# Shaping a nanobody against a PTS EIIA domain

The surface this nanobody covers on its target, a PTS EIIA type-1 domain-containing protein, is made of loops with parts of nearby helices and strands. It presents a pair of adjacent methionines and other hydrophobic side chains among polar and acidic ones.

Target sequence: MFGFGKKKEKVVSVADGELIPITKVNDDVFSEKMMGDGFAVIPADNKVYSPVSGTVSTVFPTGHAIGITTDKGLEVLVHMGLDTVELNGEPFVGKVKQGQKIDKGDLLSFMDIDSVKDSGRDSVIVIVYTNMDVTREVPEISDQSTTHGDEVGEIHYN

Starting nanobody: QVQLVESGGGLVQAGGSLRLSCAASGSFDDFFAVGWYRQAPGKQRDFLAVILLNGNTNYADSVKGRFTISRDNAKNTAYLQMNSLKVEDTAVYYCAAVDLEDLQLRYWGQGTQVTVSS

Co-folded model of the target and the binder:
């Protein structure tokens, strides 16, 4: 059969823990998909890994969020915990810099999940595709256990 | 501190159109996203539309195809063009913004009344 493959991108889990739909995040900026579709992981440990291969486009000053742009142009935000910017960087040890090339499954950061929980905050890691206009289809997510690097699904580009 | 000021509300006939404006007292460069919510009497505040710093937009299903969000960064202003208005669109409309540095929905306007009559 002669044909041309459609452009696509594999997305992987960012932590060991529980994979959940973005609609179950207890923050309406994420759960209402205000910044785009995505998924979330409730982490079981402190290591946070990249969901995609690409270039680190942004490291937020407090280290609570990291932006990644794939070679095919998908913009992905990795947001670690809810309201964690208010902890002024204390839970985070970043392992990447703006402009750094990374592969999916590479270590992005440590997040001290006990410190986040002790502050009364949610440690959930939220992954957002912030330029949905480039996508035709994104993965559908159901609750399940996950290990970092497990395939979550595929993004299909227009 | 940054303030958001809505304008353009008022009384409009069903089927009509209205354009709301949201002017920021500071730079739009400080916002990751700017959006619109509404609240009808006795109801919860509902998300309607958002435009991100990268220009991407998202809409609630209830307004897709009827409402369009846009922005003019030179004027630090966002707009909501509302077409094919229905009586159930009657509400107070709020502009809101997500802070660029912390990604929290920190800024809210005081609201502007939109009343759609049959």
């Amino acid at each position: 059969m002669f044909g041309f493959g459609k452009k696509k991108e594999k997305v992987v889990s960012v932590a060991d823990g529980e994979l959940i739909p973005i609609t179950k995040v207890n923050d309406d900026v994420f759960s209402e998909k205000m910044m785009g579709d995505g998924f979330a992981v409730i982490p079981a440990d402190n290591k946070v890994y990249s969901p995609v291969s690409g270039t680190v486009s942004t490291v937020f000053p407090t280290g609570h969020a990291i932006g990644i742009t794939t070679d095919k142009g998908l913009e992905v935000l990795v947001h670690m915990g809810l309201d964690t910017v208010e902890l002024n960087g204390e839970p985070f040890v970043g392992k990447v810099k703006q402009g750094q090339k990374i592969d999916k499954g590479d270590l992005l950061s440590f997040m001290d999940i006990d410190s986040v929980k002790d502050s009364g905050r949610d440690s959930v890691i939220v992954i957002v595709y912030t330029n949905m206009d480039v996508t035709r289809e994104v993965p559908e997510i159901s609750d399940q256990s996950t290990t970092h690097g497990d395939e979550v699904g595929e993004i299909h580009y227009n | 501190q940054v303030q958001l000021v809505e304008s353009g509300g008022g009384l409009v006939q069903a089927g009509g159109s209205l354009r709301l404006s949201c002017a920021a007292s500071g730079s739009f460069d400080d916002f990751f996203a700017v959006g619109w919510y509404r609240q009808a009497p006795g109801k919860q505040r509902d998300f309607l539309a958002v435009i991100l710093l990268n220009g991407n937009t998202n809409y609630a299903d209830s307004v897709k195809g009827r409402f369009t969000i846009s922005r003019d960064n030179a004027k630090n202003t966002a707009y909501l063009q509302m077409n094919s208005l229905k009586v159930e669109d009657t509400a107070v409309y709020y502009c809101a913004a997500v802070d660029l540095e912390d990604l929290q929905l920190r800024y809210w306007g005081q609201g502007t009344q939109v009343t759609v009559s049959s």

All structures and effects on binding described here are computed, not measured.

At the start, binder Tyr37 and Phe47 in the framework and Val50 in CDR2 surround target Met34, whose backbone hydrogen-bonds to binder Asn58. CDR1 meets target Met35, CDR2 also reaches target Glu75 and Thr130, and CDR3 lies across target Val29, Phe60, Leu77, His79 and Val85. Each mutant is built on and compared with the incumbent, the best design so far.

## Contacts made by CDR3 and CDR2

What happens when D102Y/L103F puts two aromatic rings into CDR3?

Result: The mutant is predicted to bind worse and is dropped. In the incumbent, Asp102 rests on target Val85, and Leu103 on target Phe60, Leu77 and His79. The rings may be too bulky here, but the mutant has no reliable modelled pose, and neither mutation can be blamed alone.

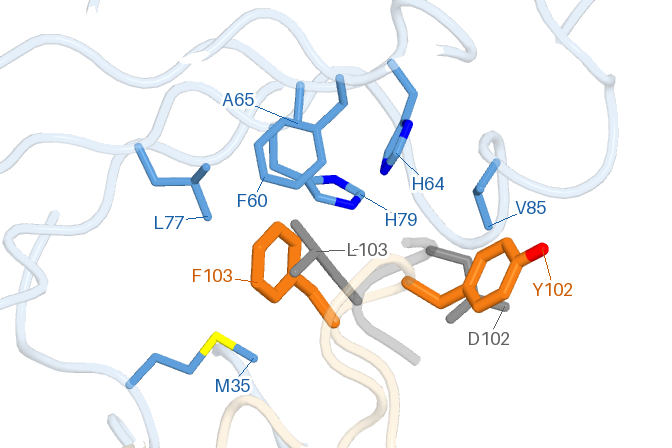
D102Y/L103F near target Phe60, Leu77, His79 and Val85, with old side chains gray, new ones orange and target residues blue. In every panel, a dashed line is a polar contact in that particular model; some don't hold up in repeat predictions, and the text doesn't count them.

How does N54S, a shorter polar residue in CDR2, compare?

Result: Predicted binding is about the same, and the incumbent stays. Binder Asn54 hydrogen-bonds to target Glu75 and the backbone of target Thr130, whereas serine only grazes them. Those bonds seem to add little in this design.

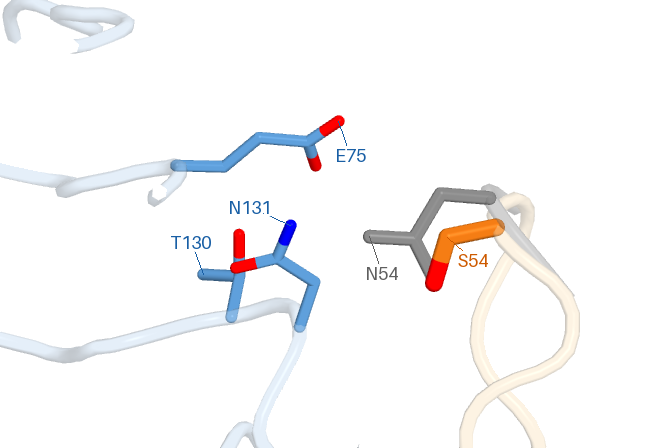
N54S beside target Glu75, Thr130 and Asn131.

What does L103Y/L105H do in CDR3?

Result: It is expected to be a far weaker binder, so both leucines stay. Binder Leu103 covers the patch around target Phe60, while binder Leu105 touches target Val29. Rigid, partly polar rings may suit these largely hydrophobic sites poorly, though the mutant cannot be placed with confidence.

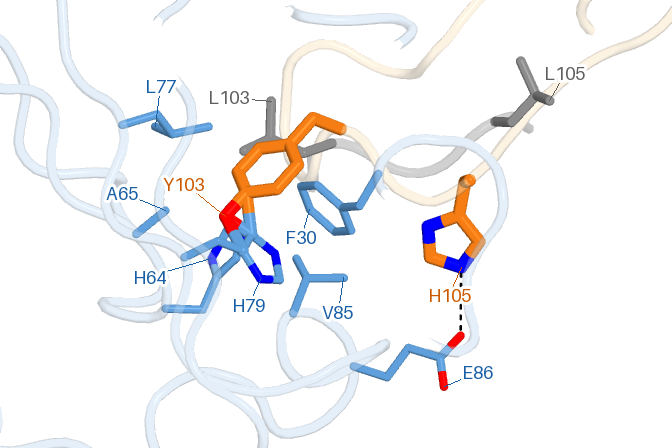
L103Y/L105H among target Phe30, Leu77, His79 and Val85.

How does shortening a CDR2 side chain with L52V turn out?

Result: The mutant underperforms in silico and is set aside. Binder Leu52 lies against target Met35 and Thr130. Valine branches closer to the backbone and might not reach them, but there is no dependable pose to confirm this.

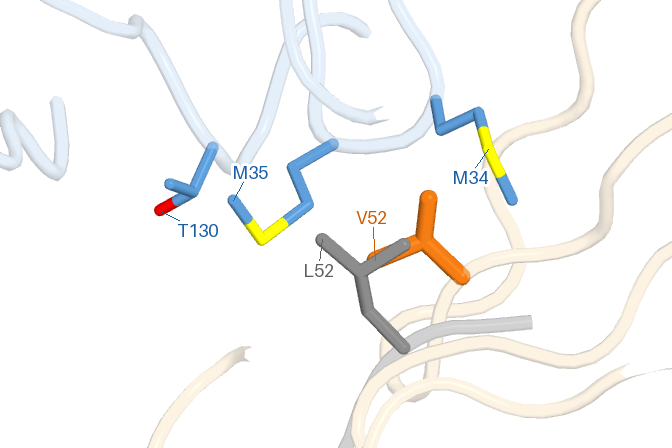
L52V with target Met34, Met35 and Thr130.

## Along CDR3 and across to CDR1

What is the effect of L100F in CDR3?

Result: The mutation is predicted to weaken binding and is not kept. Binder Leu100 only brushes target Phe60, and the mutant's placement is uncertain, so the contacts do not explain the loss.

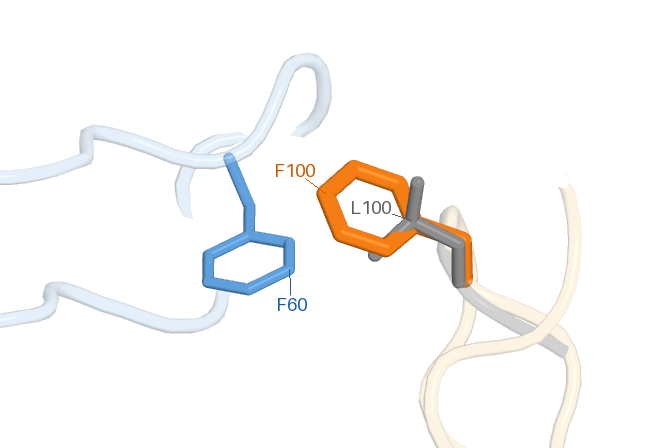
L100F next to target Phe60.

What follows when L105I swaps a CDR3 leucine for its isomer?

Result: The mutant is inferior by the score, and leucine remains. Binder Leu105 sits against target Val29, while isoleucine yields no trustworthy pose. Since both are hydrophobic and equal in size, the position of the branch probably matters.

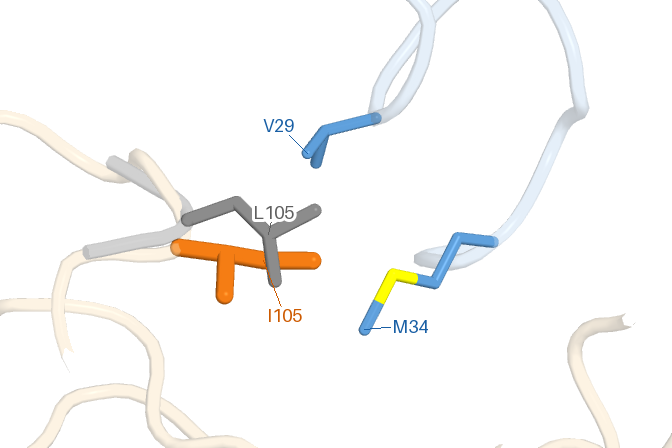
L105I near target Val29 and Met34.

How does F32L/L100E/L105F, spanning CDR1 and CDR3, fare?

Result: It is predicted to bind worse, leaving the incumbent in place. It removes the ring resting on target Met35, puts a charge at the position skimming target Phe60, and enlarges the side chain that meets target Val29. The new contacts are uncertain, and these effects cannot be separated.

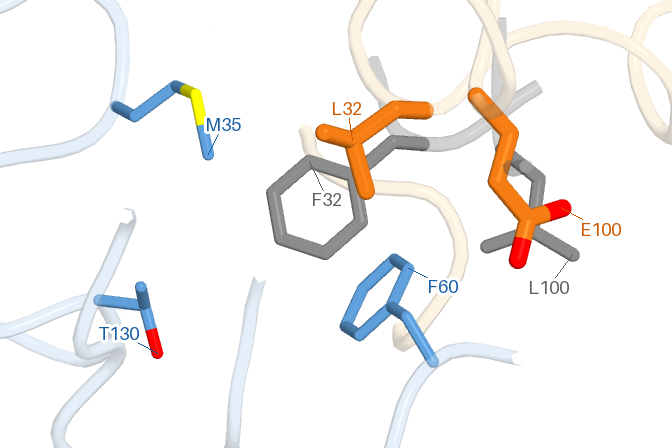
F32L/L100E with target Met35, Phe60 and Thr130.

What does trading a CDR3 acid for a hydrophobic residue, D102V, do?

Result: A weaker binder is expected, and the mutation is discarded. Binder Asp102 contacts target Val85, so valine might look like a natural partner, yet no convincing pose emerges. The loop may prefer a small polar residue here.

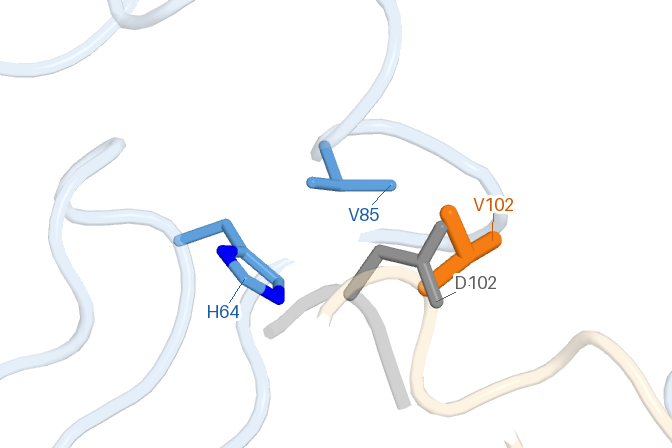
D102V beside target His64 and Val85.

How does the CDR3 pair D102E/L105F compare?

Result: It underperforms by a wide margin in silico, and the starting design is still the incumbent. The side chains that meet target Val85 and Val29 both grow, with no change in charge. Crowding is plausible, but the modelled complex is too uncertain to show it.

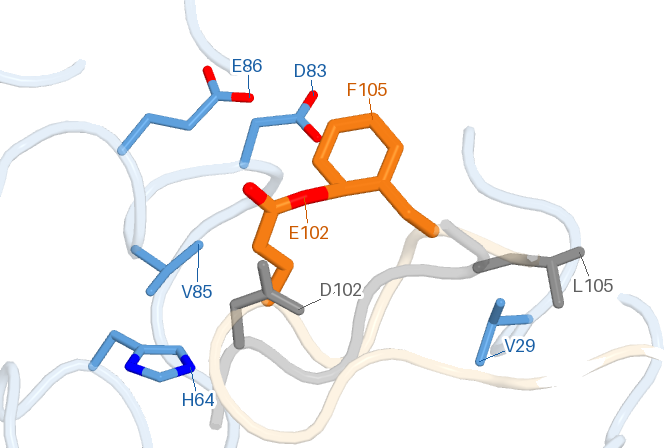
D102E/L105F among target Val29, Asp83, Val85 and Glu86.

## Position 32 in CDR1

What happens when F32R replaces a CDR1 ring with a long, positive side chain?

Result: The mutant is predicted to bind far better and becomes the incumbent. Binder Phe32 lay on target Met35, whereas Arg32 lies on target Phe60. Arginine can pair well with an aromatic ring through both its carbon chain and its charged end.

Contacts also shift elsewhere. Binder Glu101 now meets target Pro61 and makes a backbone hydrogen bond to target His64, while binder Asp102 comes near the like-charged target Glu86. Binder Asn54, Leu103 and Leu105 lose their links to the target's Thr130 backbone, His79 and Val29, respectively. The gain may therefore reflect a wider resettling of the loops.

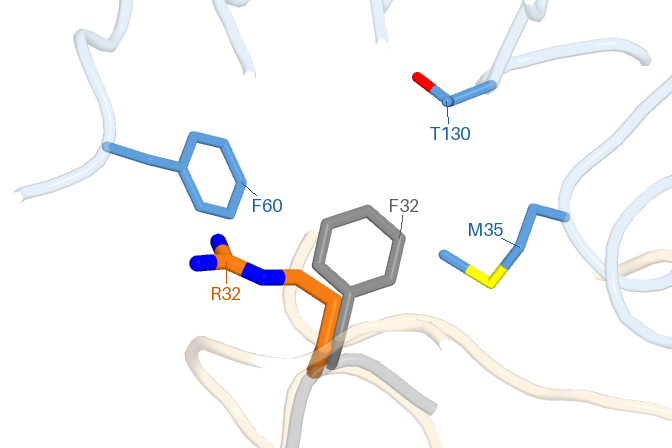
F32R with target Met35, Phe60 and Thr130.

What does R32Y do at the same position?

Result: It is predicted to weaken binding greatly, so Arg32 stays. Binder Tyr32 keeps the contact with target Phe60 and adds target Met35, while binder Gln104 loses its packing against target Asp27 and Phe30. Merely touching Phe60 is apparently not enough. Arginine's charge or flexibility may be what sets it apart from both aromatic residues.

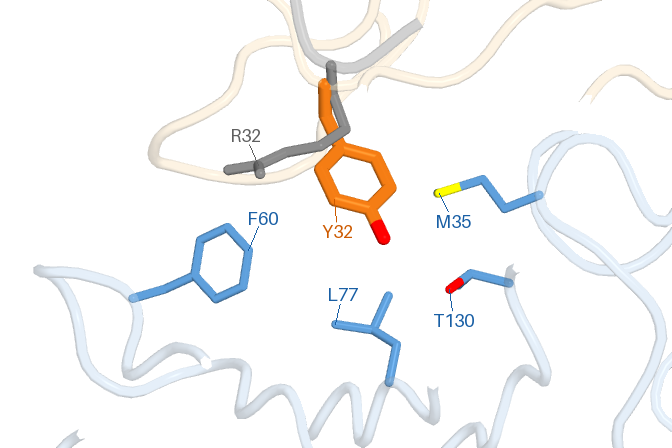
R32Y near target Met35, Phe60, Leu77 and Thr130.

## CDR3 positions 101 to 105

How does L105I in CDR3 behave with binder Arg32 in place?

Result: The mutant is again inferior by the score and is dropped. Binder Leu105 has no persistent target contact in this incumbent, while Ile105 reaches target Val29 and Met34. However, binder Glu101 stops packing against target Pro61, and binder Asn56 loses its hydrogen bond to the backbone of target Thr130. The altered branching may gain local contact at the expense of the overall fit.

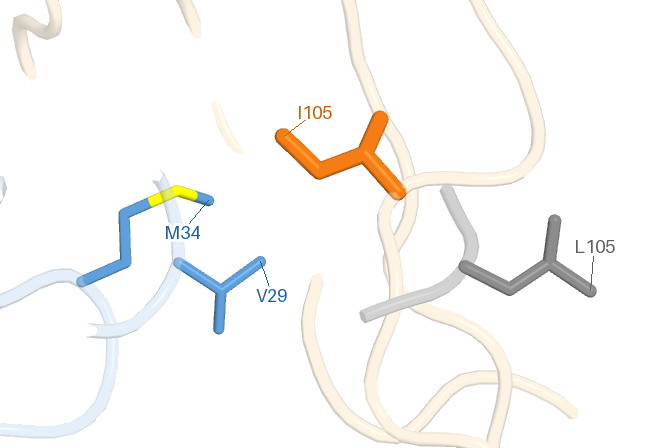
L105I alongside target Val29 and Met34.

What comes of E101I/D102S/Q104K, which removes two acids from CDR3 and adds a lysine?

Result: This mutant outperforms the incumbent in silico and replaces it. Binder Ile101 keeps the contact with target Pro61 and the backbone hydrogen bond to target His64. Binder Ser102 only skims target His79 and Val85, but no longer sets a negative charge beside target Glu86. Where binder Gln104 hydrogen-bonded to target Asp27 and Asp83, Lys104 forms salt bridges with both, though it packs less widely.

Elsewhere, binder Arg32 gains target Met35 and binder Leu103 loses target Leu77. A better charge match to this acidic surface is a likely explanation, but no single mutation can take the credit.

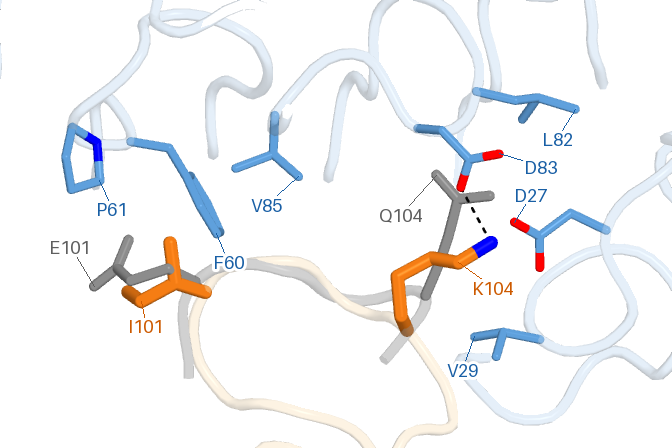
E101I/Q104K among target Asp27, Phe60, Pro61 and Asp83.

What does another CDR3 lysine, L103K, do?

Result: The mutant is expected to be a far weaker binder and is rejected. Binder Leu103 rests on target Phe60, and lysine gives no credible pose. Together with the earlier mutants carrying rings here, this suggests that the site favors a moderately sized aliphatic side chain.

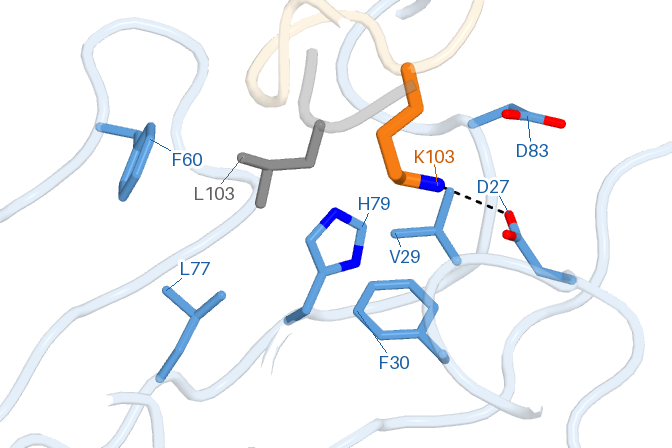
L103K with target Phe60, Leu77, His79 and Asp83.

## CDR1 and the edge of CDR2

How does D29S/N56S, placing a serine in each of these loops, fare?

Result: The pair is predicted to strengthen binding and is carried forward. Binder position 29 has no lasting target contact as either residue. Binder Asn56 touched target Asn131 and Asp133 and hydrogen-bonded to the backbone of target Met132 and Asp133, whereas Ser56 keeps only the Asn131 contact. These contacts do not explain the gain. Removing another negative charge might help, but neither mutation is tested alone.

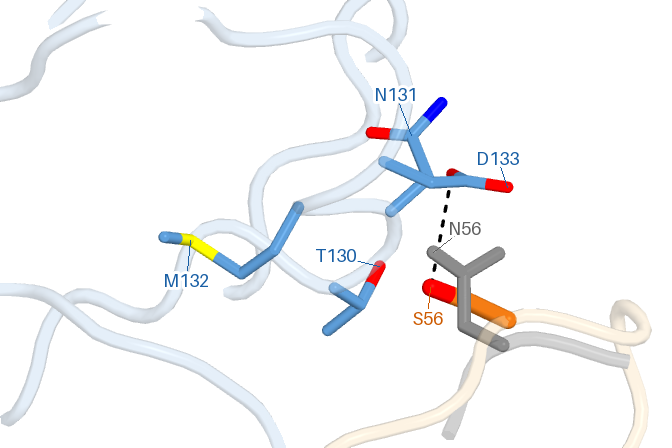
N56S beside target Thr130, Asn131, Met132 and Asp133.

## The whole interface

The best design overall carries D29S/F32R/N56S/E101I/D102S/Q104K. It is predicted to bind far better than the starting nanobody, and its interface is modelled with confidence.

Final sequence: QVQLVESGGGLVQAGGSLRLSCAASGSFSDFRAVGWYRQAPGKQRDFLAVILLNGSTNYADSVKGRFTISRDNAKNTAYLQMNSLKVEDTAVYYCAAVDLISLKLRYWGQGTQVTVSS

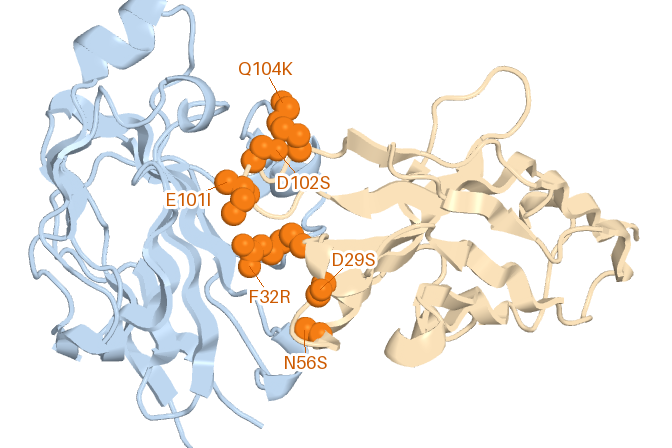
The final complex, with the target pale blue, the binder pale orange and side chains that differ from the start as orange spheres.

The predictions favor a binder that encloses the target's methionines. Binder Tyr37, Phe47, Val50 and Leu105 surround target Met34, while binder Leu52 covers target Met35 and Thr130. Hydrogen bonds join binder Tyr37 to target Glu32, binder Asn58 to the target Met34 backbone, and binder Asn54 to target Glu75, although serine at 54 does about as well in the starting design.

The clearest single preference is arginine at binder position 32, against target Met35 and Phe60. In CDR3, the predictions favor leucine at 103, by target His79, and a less acidic combination around it: isoleucine at 101 on target Pro61, serine at 102, and lysine at 104 paired with target Asp83. Serines at binder positions 29 and 56 are favored as a pair.

The predictions disfavor phenylalanine or tyrosine at binder position 32, valine at 52 or 102, phenylalanine at 100, lysine at 103 and isoleucine at 105. Rings at 102, 103 and 105 also fare poorly, though they appear only in combination with other mutations. Positive charge seems to suit this target at particular sites, with the binder's leucines left in place.